Side-chain substitutions in a minibinder against a plant J domain-containing protein

The site on this J domain-containing protein from Pentapetalae poses a mixed chemical problem. Its helices display aromatic and aliphatic groups among lysines, arginines and glutamates, so a binder must cover nonpolar surface while accommodating the charges beside it. All structures were computed, and so was every verdict on whether binding rose, fell or held steady.

Target sequence: MLELDKNYEIQDENLERKYKDWQKKLHPDLVHSKSQREREYAAEQSARVIEAYRTLTNPLSRAIYILKLEGIDVNEEETVSDPELLTEIMEIREAVEDAADSKALNEILSPVQEKLIQWSMSFANTFRNQKFDEALNCIRRMTYYDRVNKEIMKKL

Starting binder, 70 residues: SDEARERLERALEDVKKMAEESGIEDLVPVIEIIQEIGEDVFSSLSDDEAAVFFKMFSDILKELAEFARQ

This is the structural model for those sequences.
């Protein structure tokens, strides 16, 4: 069902159905609940579990979490001094804006997701070799591709 | 590893029983979702992803167990 090591994020109907099924499980008949405090705690912990799963299944969020475990905070708002990357991202955004249908959007999406996978693998390698500045650079590049990926998915 | 996986699965089942015995039945679905996530994770995860899973959910499980003991 989930091929987490090769996909940027699982965004198909199966994942959406899984979230819906979990929401049904987390909203039992209130007549049977014994305490408002216990219901609120369960709701808080369920939100925490779902967020942990989102982090686990998203390569960028996972990479940020891994660096956090090493005591390294990532500023996702920090810009990159790489004119070629910024030009590439601008061209992708223009293509997304001009796309006429879902077929055109998916043709743009595929290369973006490939770049996310490539930089995620580079992150894993640099982190394994304890090159944390290089690992941070991978995350900063992944952040740009992650943003355009989400923009494309929003239009699909 | 298989040993870490089995320990986590046992801990999840123990906390589930604890919640049921303590009458905190609203936690049971939360624990069952963690069990479902674990099944998906162990069927498809890389070593790096598994380590993240163990860290995240071990911390959550400890807090659930503490609440259930009250």
């Amino acid at each position: 069902m989930l091929e987490l090591d090769k996909n940027y994020e699982i965004q198909d109907e199966n994942l959406e159905r899984k979230y819906k099924d979990w929401q049904k499980k987390l909203h039992p008949d209130l007549v049977h609940s014994k305490s408002q405090r216990e219901r609120e705690y369960a709701a808080e912990q369920s939100a925490r579990v779902i967020e942990a799963y989102r982090t686990l299944t998203n390569p960028l969020s996972r990479a940020i979490y891994i660096l956090k475990l090493e005591g390294i905070d990532v500023n996702e708002e920090e810009t990159v001094s790489d004119p070629e990357l910024l030009t590439e991202i601008m061209e992708i955004r223009e293509a997304v804006e001009d796309a006429a249908d879902s077929k055109a959007l998916n043709e743009i999406l595929s290369p973006v997701q490939e770049k996310l996978i490539q930089w995620s693998m580079s992150f894993a390698n640099t982190f394994r070799n304890q090159k944390f500045d290089e690992a941070l650079n991978c995350i900063r590049r992944m952040t740009y591709y992650d943003r355009v990926n989400k923009e494309i998915m929003k239009k699909l | 590893s298989d040993e870490a996986r089995e320990r986590l699965e046992r801990a999840l089942e123990d906390v589930k029983k604890m919640a049921e015995e303590s009458g905190i039945e609203d936690l049971v679905p939360v624990i069952e979702i963690i069990q479902e996530i674990g099944e998906d994770v162990f069927s498809s995860l890389s070593d790096d992803e598994a380590a993240v899973f163990f860290k995240m959910f071990s911390d959550i499980l400890k807090e659930l167990a503490e609440f259930a003991r009250q």

The binder met the target mainly through its second and third helices. Substitutions always refer to the binder. Each round was built on, and compared with, the best design so far, called the reference.

Round 1. E36Y with D40M was predicted to impair binding. Both original carboxylates had formed salt bridges with target K18, and E36 had also packed against and hydrogen-bonded to target W22. The tyrosine lay against target N14, L15 and K18, and the methionine reached target Y53. The new packing probably did not repay the lost polar pairings, which included the bridge from binder E32 to target K25.

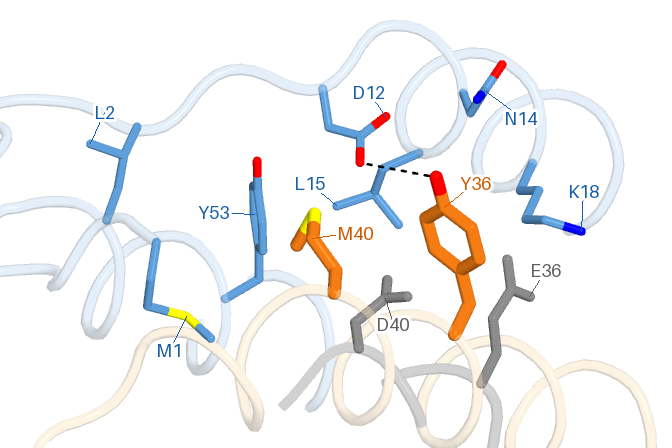
E36Y and D40M near target N14, L15, K18 and Y53, with old side chains in gray, new ones in orange and target residues in blue. These views use one predicted model apiece and draw its polar contacts as dashes; the discussion ignores those that don't recur across predictions.

Round 2. With E36W and L64W, predicted affinity was much lower. The binder could not be placed reliably, so the new contacts were unknown. Tryptophan removed the charge facing target K18 and added considerable bulk where L64 had rested on target Y41 and Q45. Either could have been responsible.

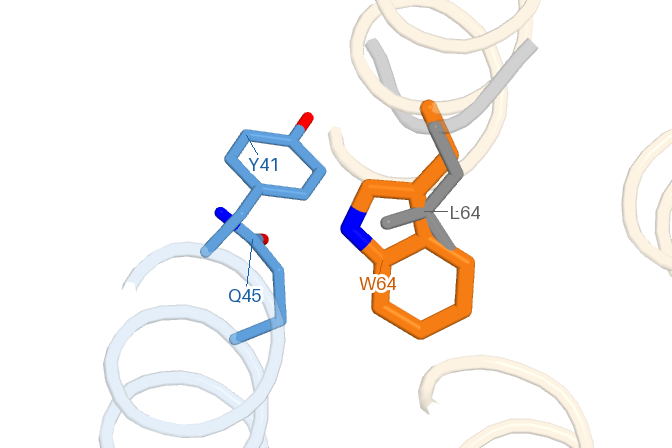
L64W beside target Y41 and Q45.

Round 3. I33V and E36P were predicted to destabilize the complex severely. I33 had covered target W22 and L26, and no dependable model showed what valine did there. Proline was the likelier culprit, since it lacks both the carboxylate and the backbone NH that a helix needs.

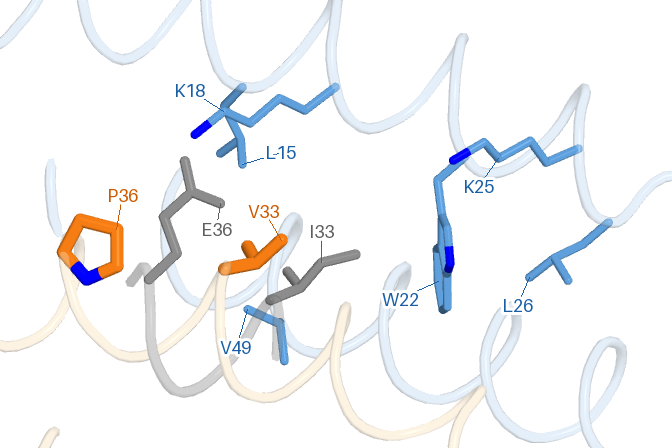
I33V and E36P near target K18, W22, K25 and L26.

Round 4. The I24E, I60T variant was predicted to bind far more weakly, and its position on the target was uncertain. I24 had touched target E38, where a glutamate risked repulsion. I60 had packed on target R48 and V49, which the smaller, polar threonine would probably cover less well.

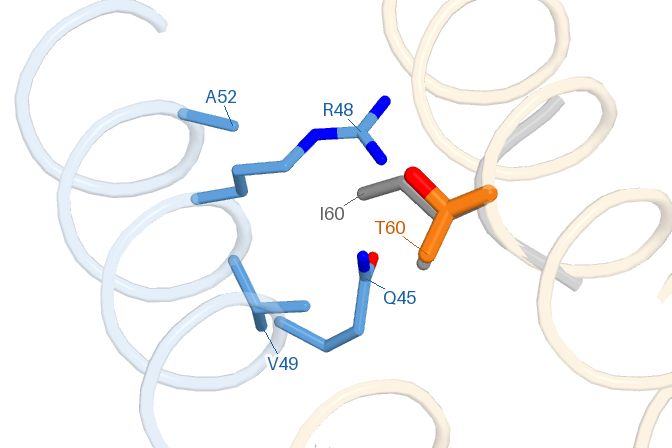
I60T near target R48 and V49.

Round 5. Combining V30L, I33V and I34T lowered predicted affinity sharply. The original side chains formed a nonpolar strip on helix 2, with V30 against target A42 and Q45, I33 against W22 and L26, and I34 against V49. Reshaping the strip while adding a hydroxyl may have spoiled its fit, though no reliable structure was available to show this.

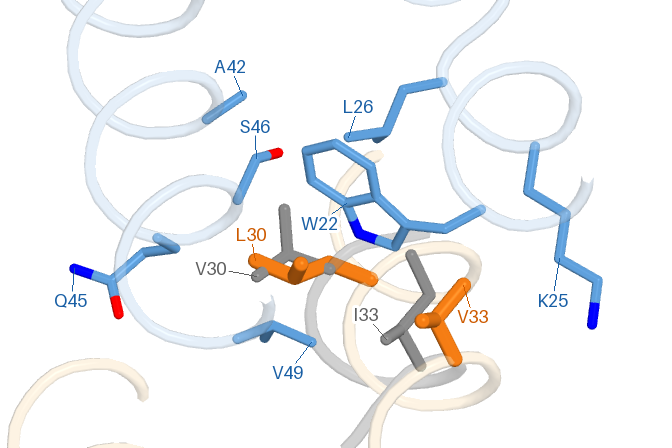
V30L and I33V among target W22, L26, A42 and Q45.

Round 6. E36L, L45I and L64F together were predicted to impair binding greatly, leaving the arrangement of the complex unresolved. Binder L45, in a loop, had made no consistent target contact. Suspicion therefore fell more on the loss of the carboxylate near target K18 and W22, or on the ring introduced beside target Y41 and Q45.

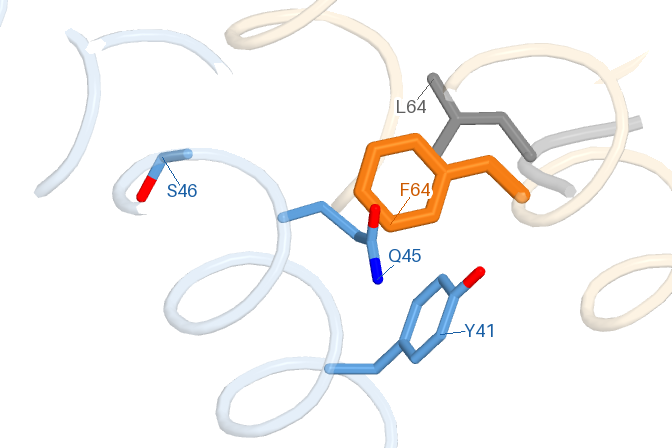
L64F laid onto the earlier design's pose, near target Y41, Q45 and S46.

Round 7. With F42M and F67Y, predicted affinity was higher, and both were carried into a new reference. Binder position 42 had no stable target contact before or after. F67 had packed on target E38 and Y41, whereas tyrosine retained only Y41. A hydroxyl may suit this charged edge of the site, but the contacts did not explain the gain.

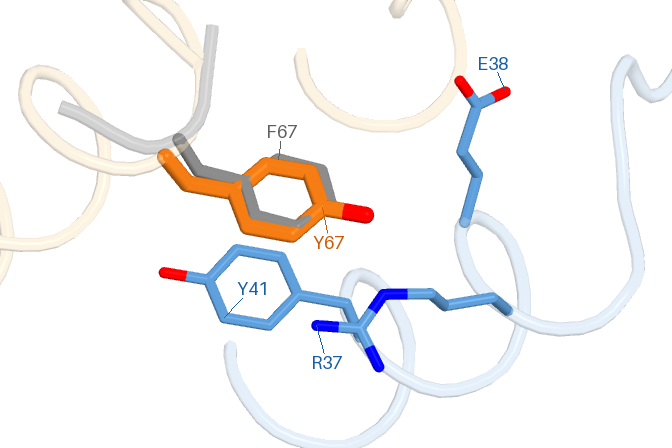
F67Y beside target R37, E38 and Y41.

Round 8. V30A, E36R and F57I were predicted to weaken binding greatly, and no trustworthy complex emerged. In the current reference, E36 paired with target K25 and hydrogen-bonded to W22, so arginine would have set a positive charge beside a lysine. The other substitutions shrank side chains that had covered target Q45 and S46 (V30) and target V49 and A52 (F57).

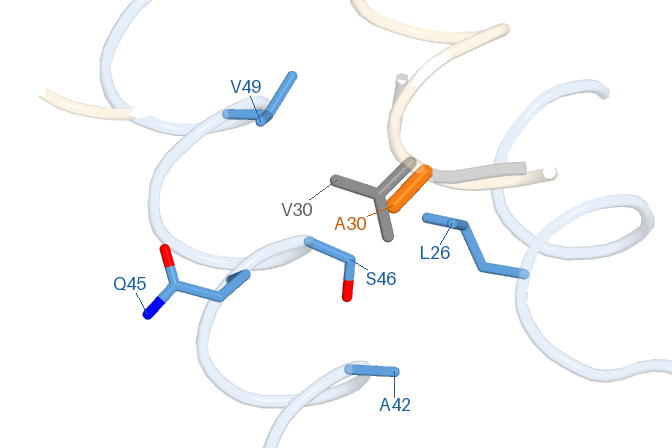
V30A laid onto the earlier design's pose, near target A42, Q45 and S46.

Round 9. Predicted affinity fell steeply with E36N and L64P. Asparagine can form hydrogen bonds but cannot replace a salt bridge to target K25. Proline probably distorted helix 3 where leucine had met target Y41 and Q45, although the model was too uncertain to confirm it.

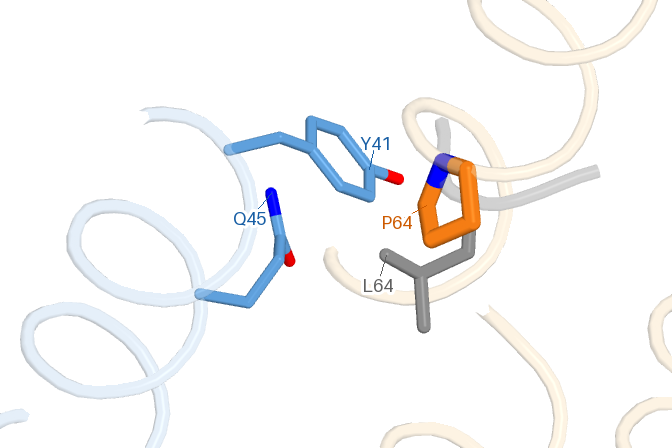
L64P beside target Y41 and Q45.

Round 10. E32K with L64Y was predicted to destabilize the complex substantially, again without a settled binding position. E32 had only grazed target K25, but a lysine there could have been repelled. Tyrosine was another aromatic replacement for L64 in a poorly ranked variant, hinting at limited room beside target Y41 and Q45.

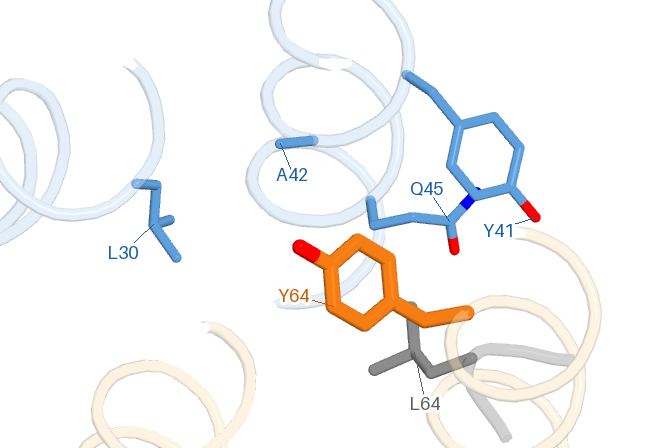
L64Y near target Y41, A42 and Q45.

Round 11. The variant carrying I34W, E36V and I60W was predicted to bind much more weakly and could not be positioned with confidence. Both isoleucines had packed on target V49, so the tryptophans may have crowded the same spot. Valine also removed the polar group that had engaged target W22 and K25.

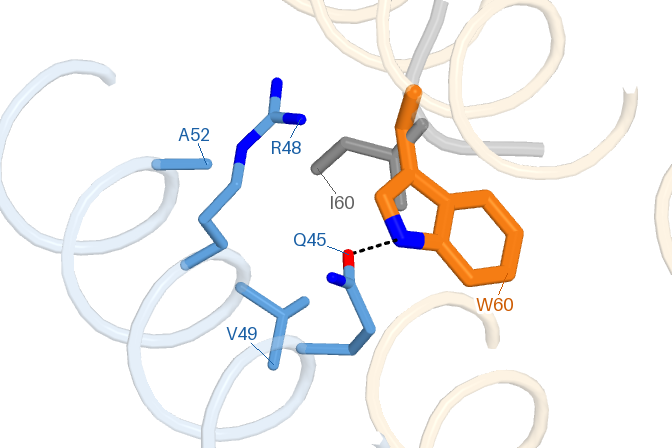
I60W near target R48, V49 and A52.

Round 12. I24Y, I33V and D40E were predicted to improve binding, and this variant became the reference. Y24 kept the contact with target E38, while V33 held target W22 and L26 and added K25. The longer E40 preserved the salt bridge to target K18, exchanged a hydrogen bond to Y53 for one to N14, and packed on L15, K18 and W22. Binder S44, L45 and E49 also engaged the target's N-terminus. The glutamate's reach was a plausible contributor, and I33V alone was unlikely to explain rounds 3 and 5.

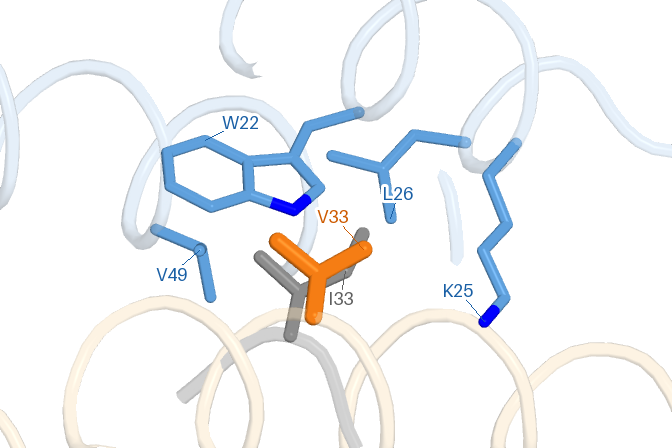
I33V among target W22, K25 and L26.

Round 13. D26M with E49F left predicted affinity essentially unchanged, and neither was kept. Methionine gave up a hydrogen bond to target S33, but removed a negative charge near target E38 and packed on E38 and A42. Phenylalanine traded a salt bridge with target R62 and hydrogen bonds to the backbone of M1 and L2 for packing on I10, L56 and R62. Gains and losses may have cancelled.

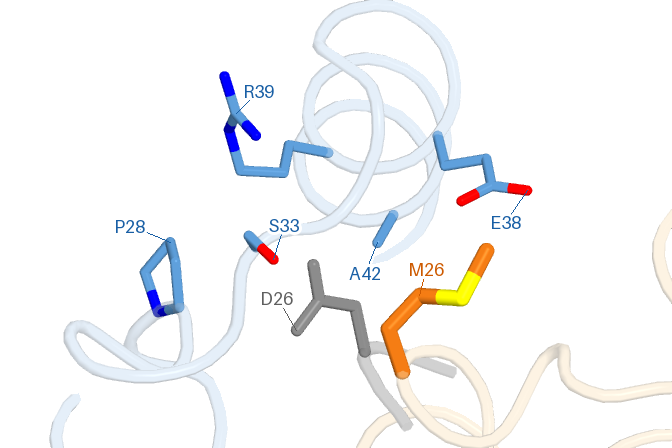
D26M near target S33, E38 and A42.

Round 14. E40V, I60S and E63I were predicted to impair binding severely, and the new contacts could not be determined. The substitutions removed carboxylates that had paired with target K18 and R48, and put a small polar residue where I60 had covered target R48 and V49. Any of these losses could have mattered.

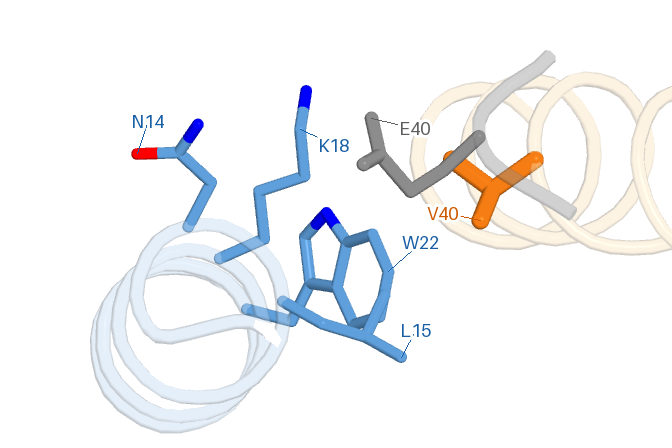
E40V near target N14, L15, K18 and W22.

Round 15. With S46M, F57A and Q70K, predicted affinity was lower. Alanine lost the packing that F57 had made on target V49 and A52, and lysine replaced a hydrogen bond to target R37 with a nearby like charge. Binder position 46 merely went from brushing target M1 to brushing R128, while several neighboring contacts with the target's N-terminus disappeared. Lost packing and repulsion were both plausible causes.

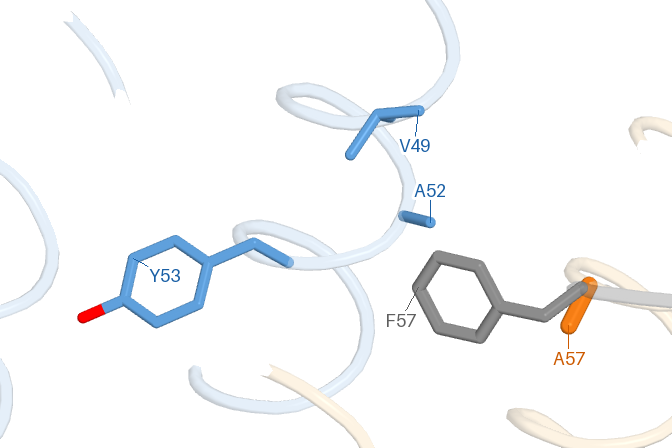
F57A beside target V49, A52 and Y53.

Round 16. I37F with S44L was predicted to bind far more weakly. Phenylalanine retained the isoleucine's contacts with target W22 and Y53 and added A52 and L56. Leucine packed on target Q11 and L15, but the backbone hydrogen bond from binder position 44 to target E3 was lost, as were nearby contacts with target M1 and L2. The added bulk may have displaced the binder, though the contacts alone did not explain so large a drop.

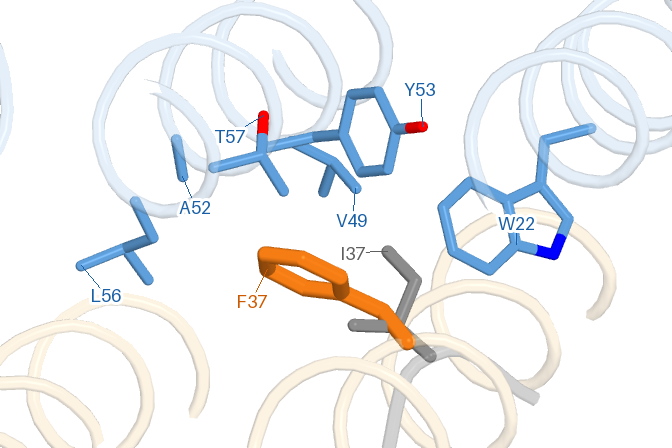
I37F among target W22, A52, Y53 and L56.

Round 17. D48L and L64I were predicted to stabilize the complex, and both entered the reference. D48 had bridged to target R128 in the starting design but no longer made a consistent contact. Leucine instead packed on target I66, A124 and F127, a nonpolar patch poorly suited to a carboxylate. Because I64 simply kept the contact with target Q45, the new packing was the likelier source of the gain, which came despite lost hydrogen bonds to target L2, E3 and R37.

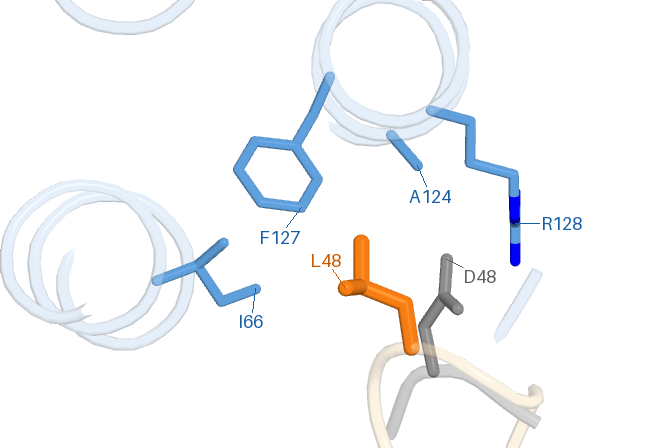
D48L near target I66, A124, F127 and R128.

Round 18. The D26L, E36D, V41L variant was predicted to bind more tightly and replaced the reference. Binder L26 gave up the hydrogen bond to target S33, relieved the like-charge approach to E38, and packed on K34, E38, R39 and A42. Binder L41 packed on target L15 and Y53, where valine had scarcely reached Y53 and L56. D36 lay against target W22 without the glutamate's hydrogen bond or its bridge to K25, so those bonds appeared dispensable. Binder E25 also gained a salt bridge to target K34. Fuller nonpolar coverage probably helped, but no substitution was isolated.

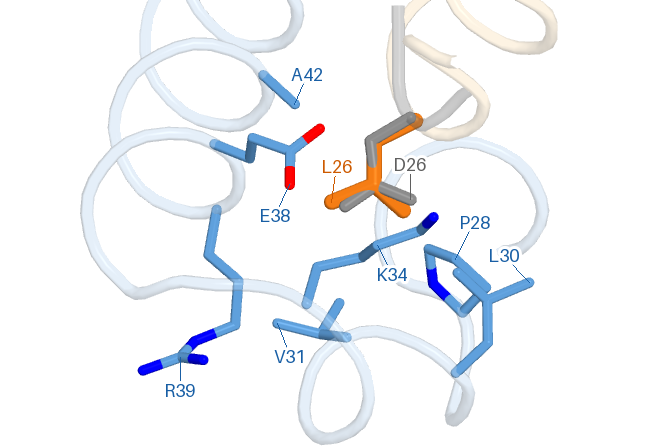
D26L near target K34, E38, R39 and A42.

Round 19. With D36M, I60W and I64Y, predicted affinity was much lower. Methionine moved from target W22 to K18. Tryptophan added target A52 to the contacts with R48 and V49, and tyrosine added packing on target Y41 and a hydrogen bond to Q45. Meanwhile, binder L27 lost target A42, and binder E32 and V33 lost their packing on target K25. The large rings may have pushed helix 2 out of place.

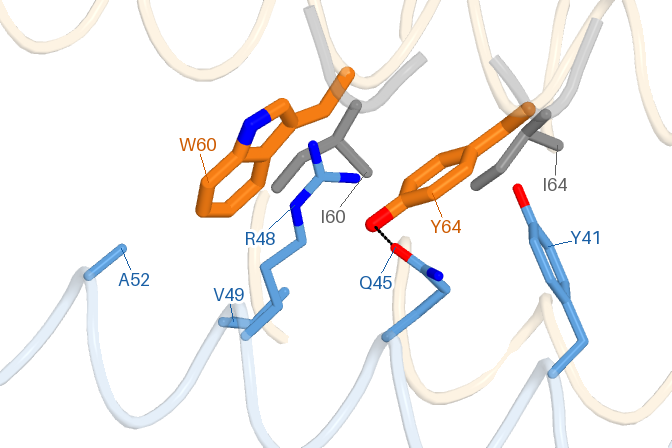
I60W and I64Y near target Y41, Q45, R48, V49 and A52.

The best design was that of round 18, which carried I24Y, D26L, I33V, E36D, D40E, V41L, F42M, D48L, L64I and F67Y. Its interface was modelled with confidence, and its predicted affinity was far higher than that of the starting binder.

Final sequence: SDEARERLERALEDVKKMAEESGYELLVPVIEVIQDIGEELMSSLSDLEAAVFFKMFSDILKEIAEYARQ

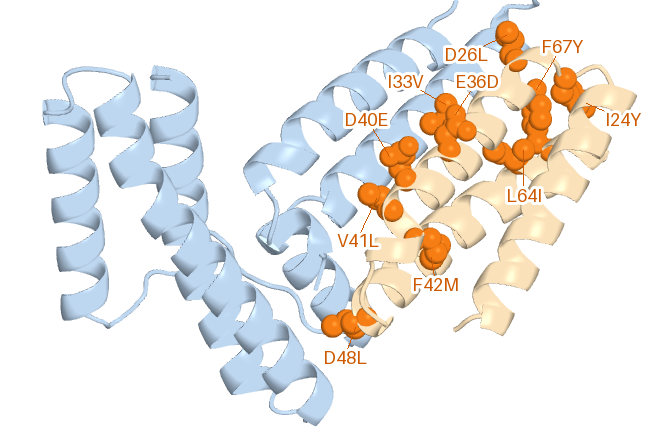
The final complex, with the target in pale blue, the binder in pale orange and side chains that differ from the start as orange spheres.

The predictions favored a closely fitted nonpolar core, although substitutions were always tested in groups, so single-position preferences remain inferences. On binder helix 2, aliphatic residues at 30, 33, 34 and 37 covered target W22, L26, Q45, V49 and Y53. On helix 3, V52, F53, M56, F57 and I60 covered the stretch from target R48 to L56, along with Y65 and I66. Leucine was favored around this core, at binder 26 against target K34 and A42, at 41 against L15 and Y53, and at 48 against I66, A124 and F127.

Along the rim, the predictions favored acidic side chains facing the target's basic ones, with binder E40 at K18, E25 at K34, E32 at K25 and E63 at R48. Binder position 36, beside target W22, fared well only as glutamate or aspartate, and position 64, against target Q45, only as leucine or isoleucine. The changes to avoid, on these predictions, were helical prolines, positive charges near target K25 or R37, smaller residues at binder 57 or 60, and aromatic rings at binder 34, 37, 60 or 64, even where a ring added contacts.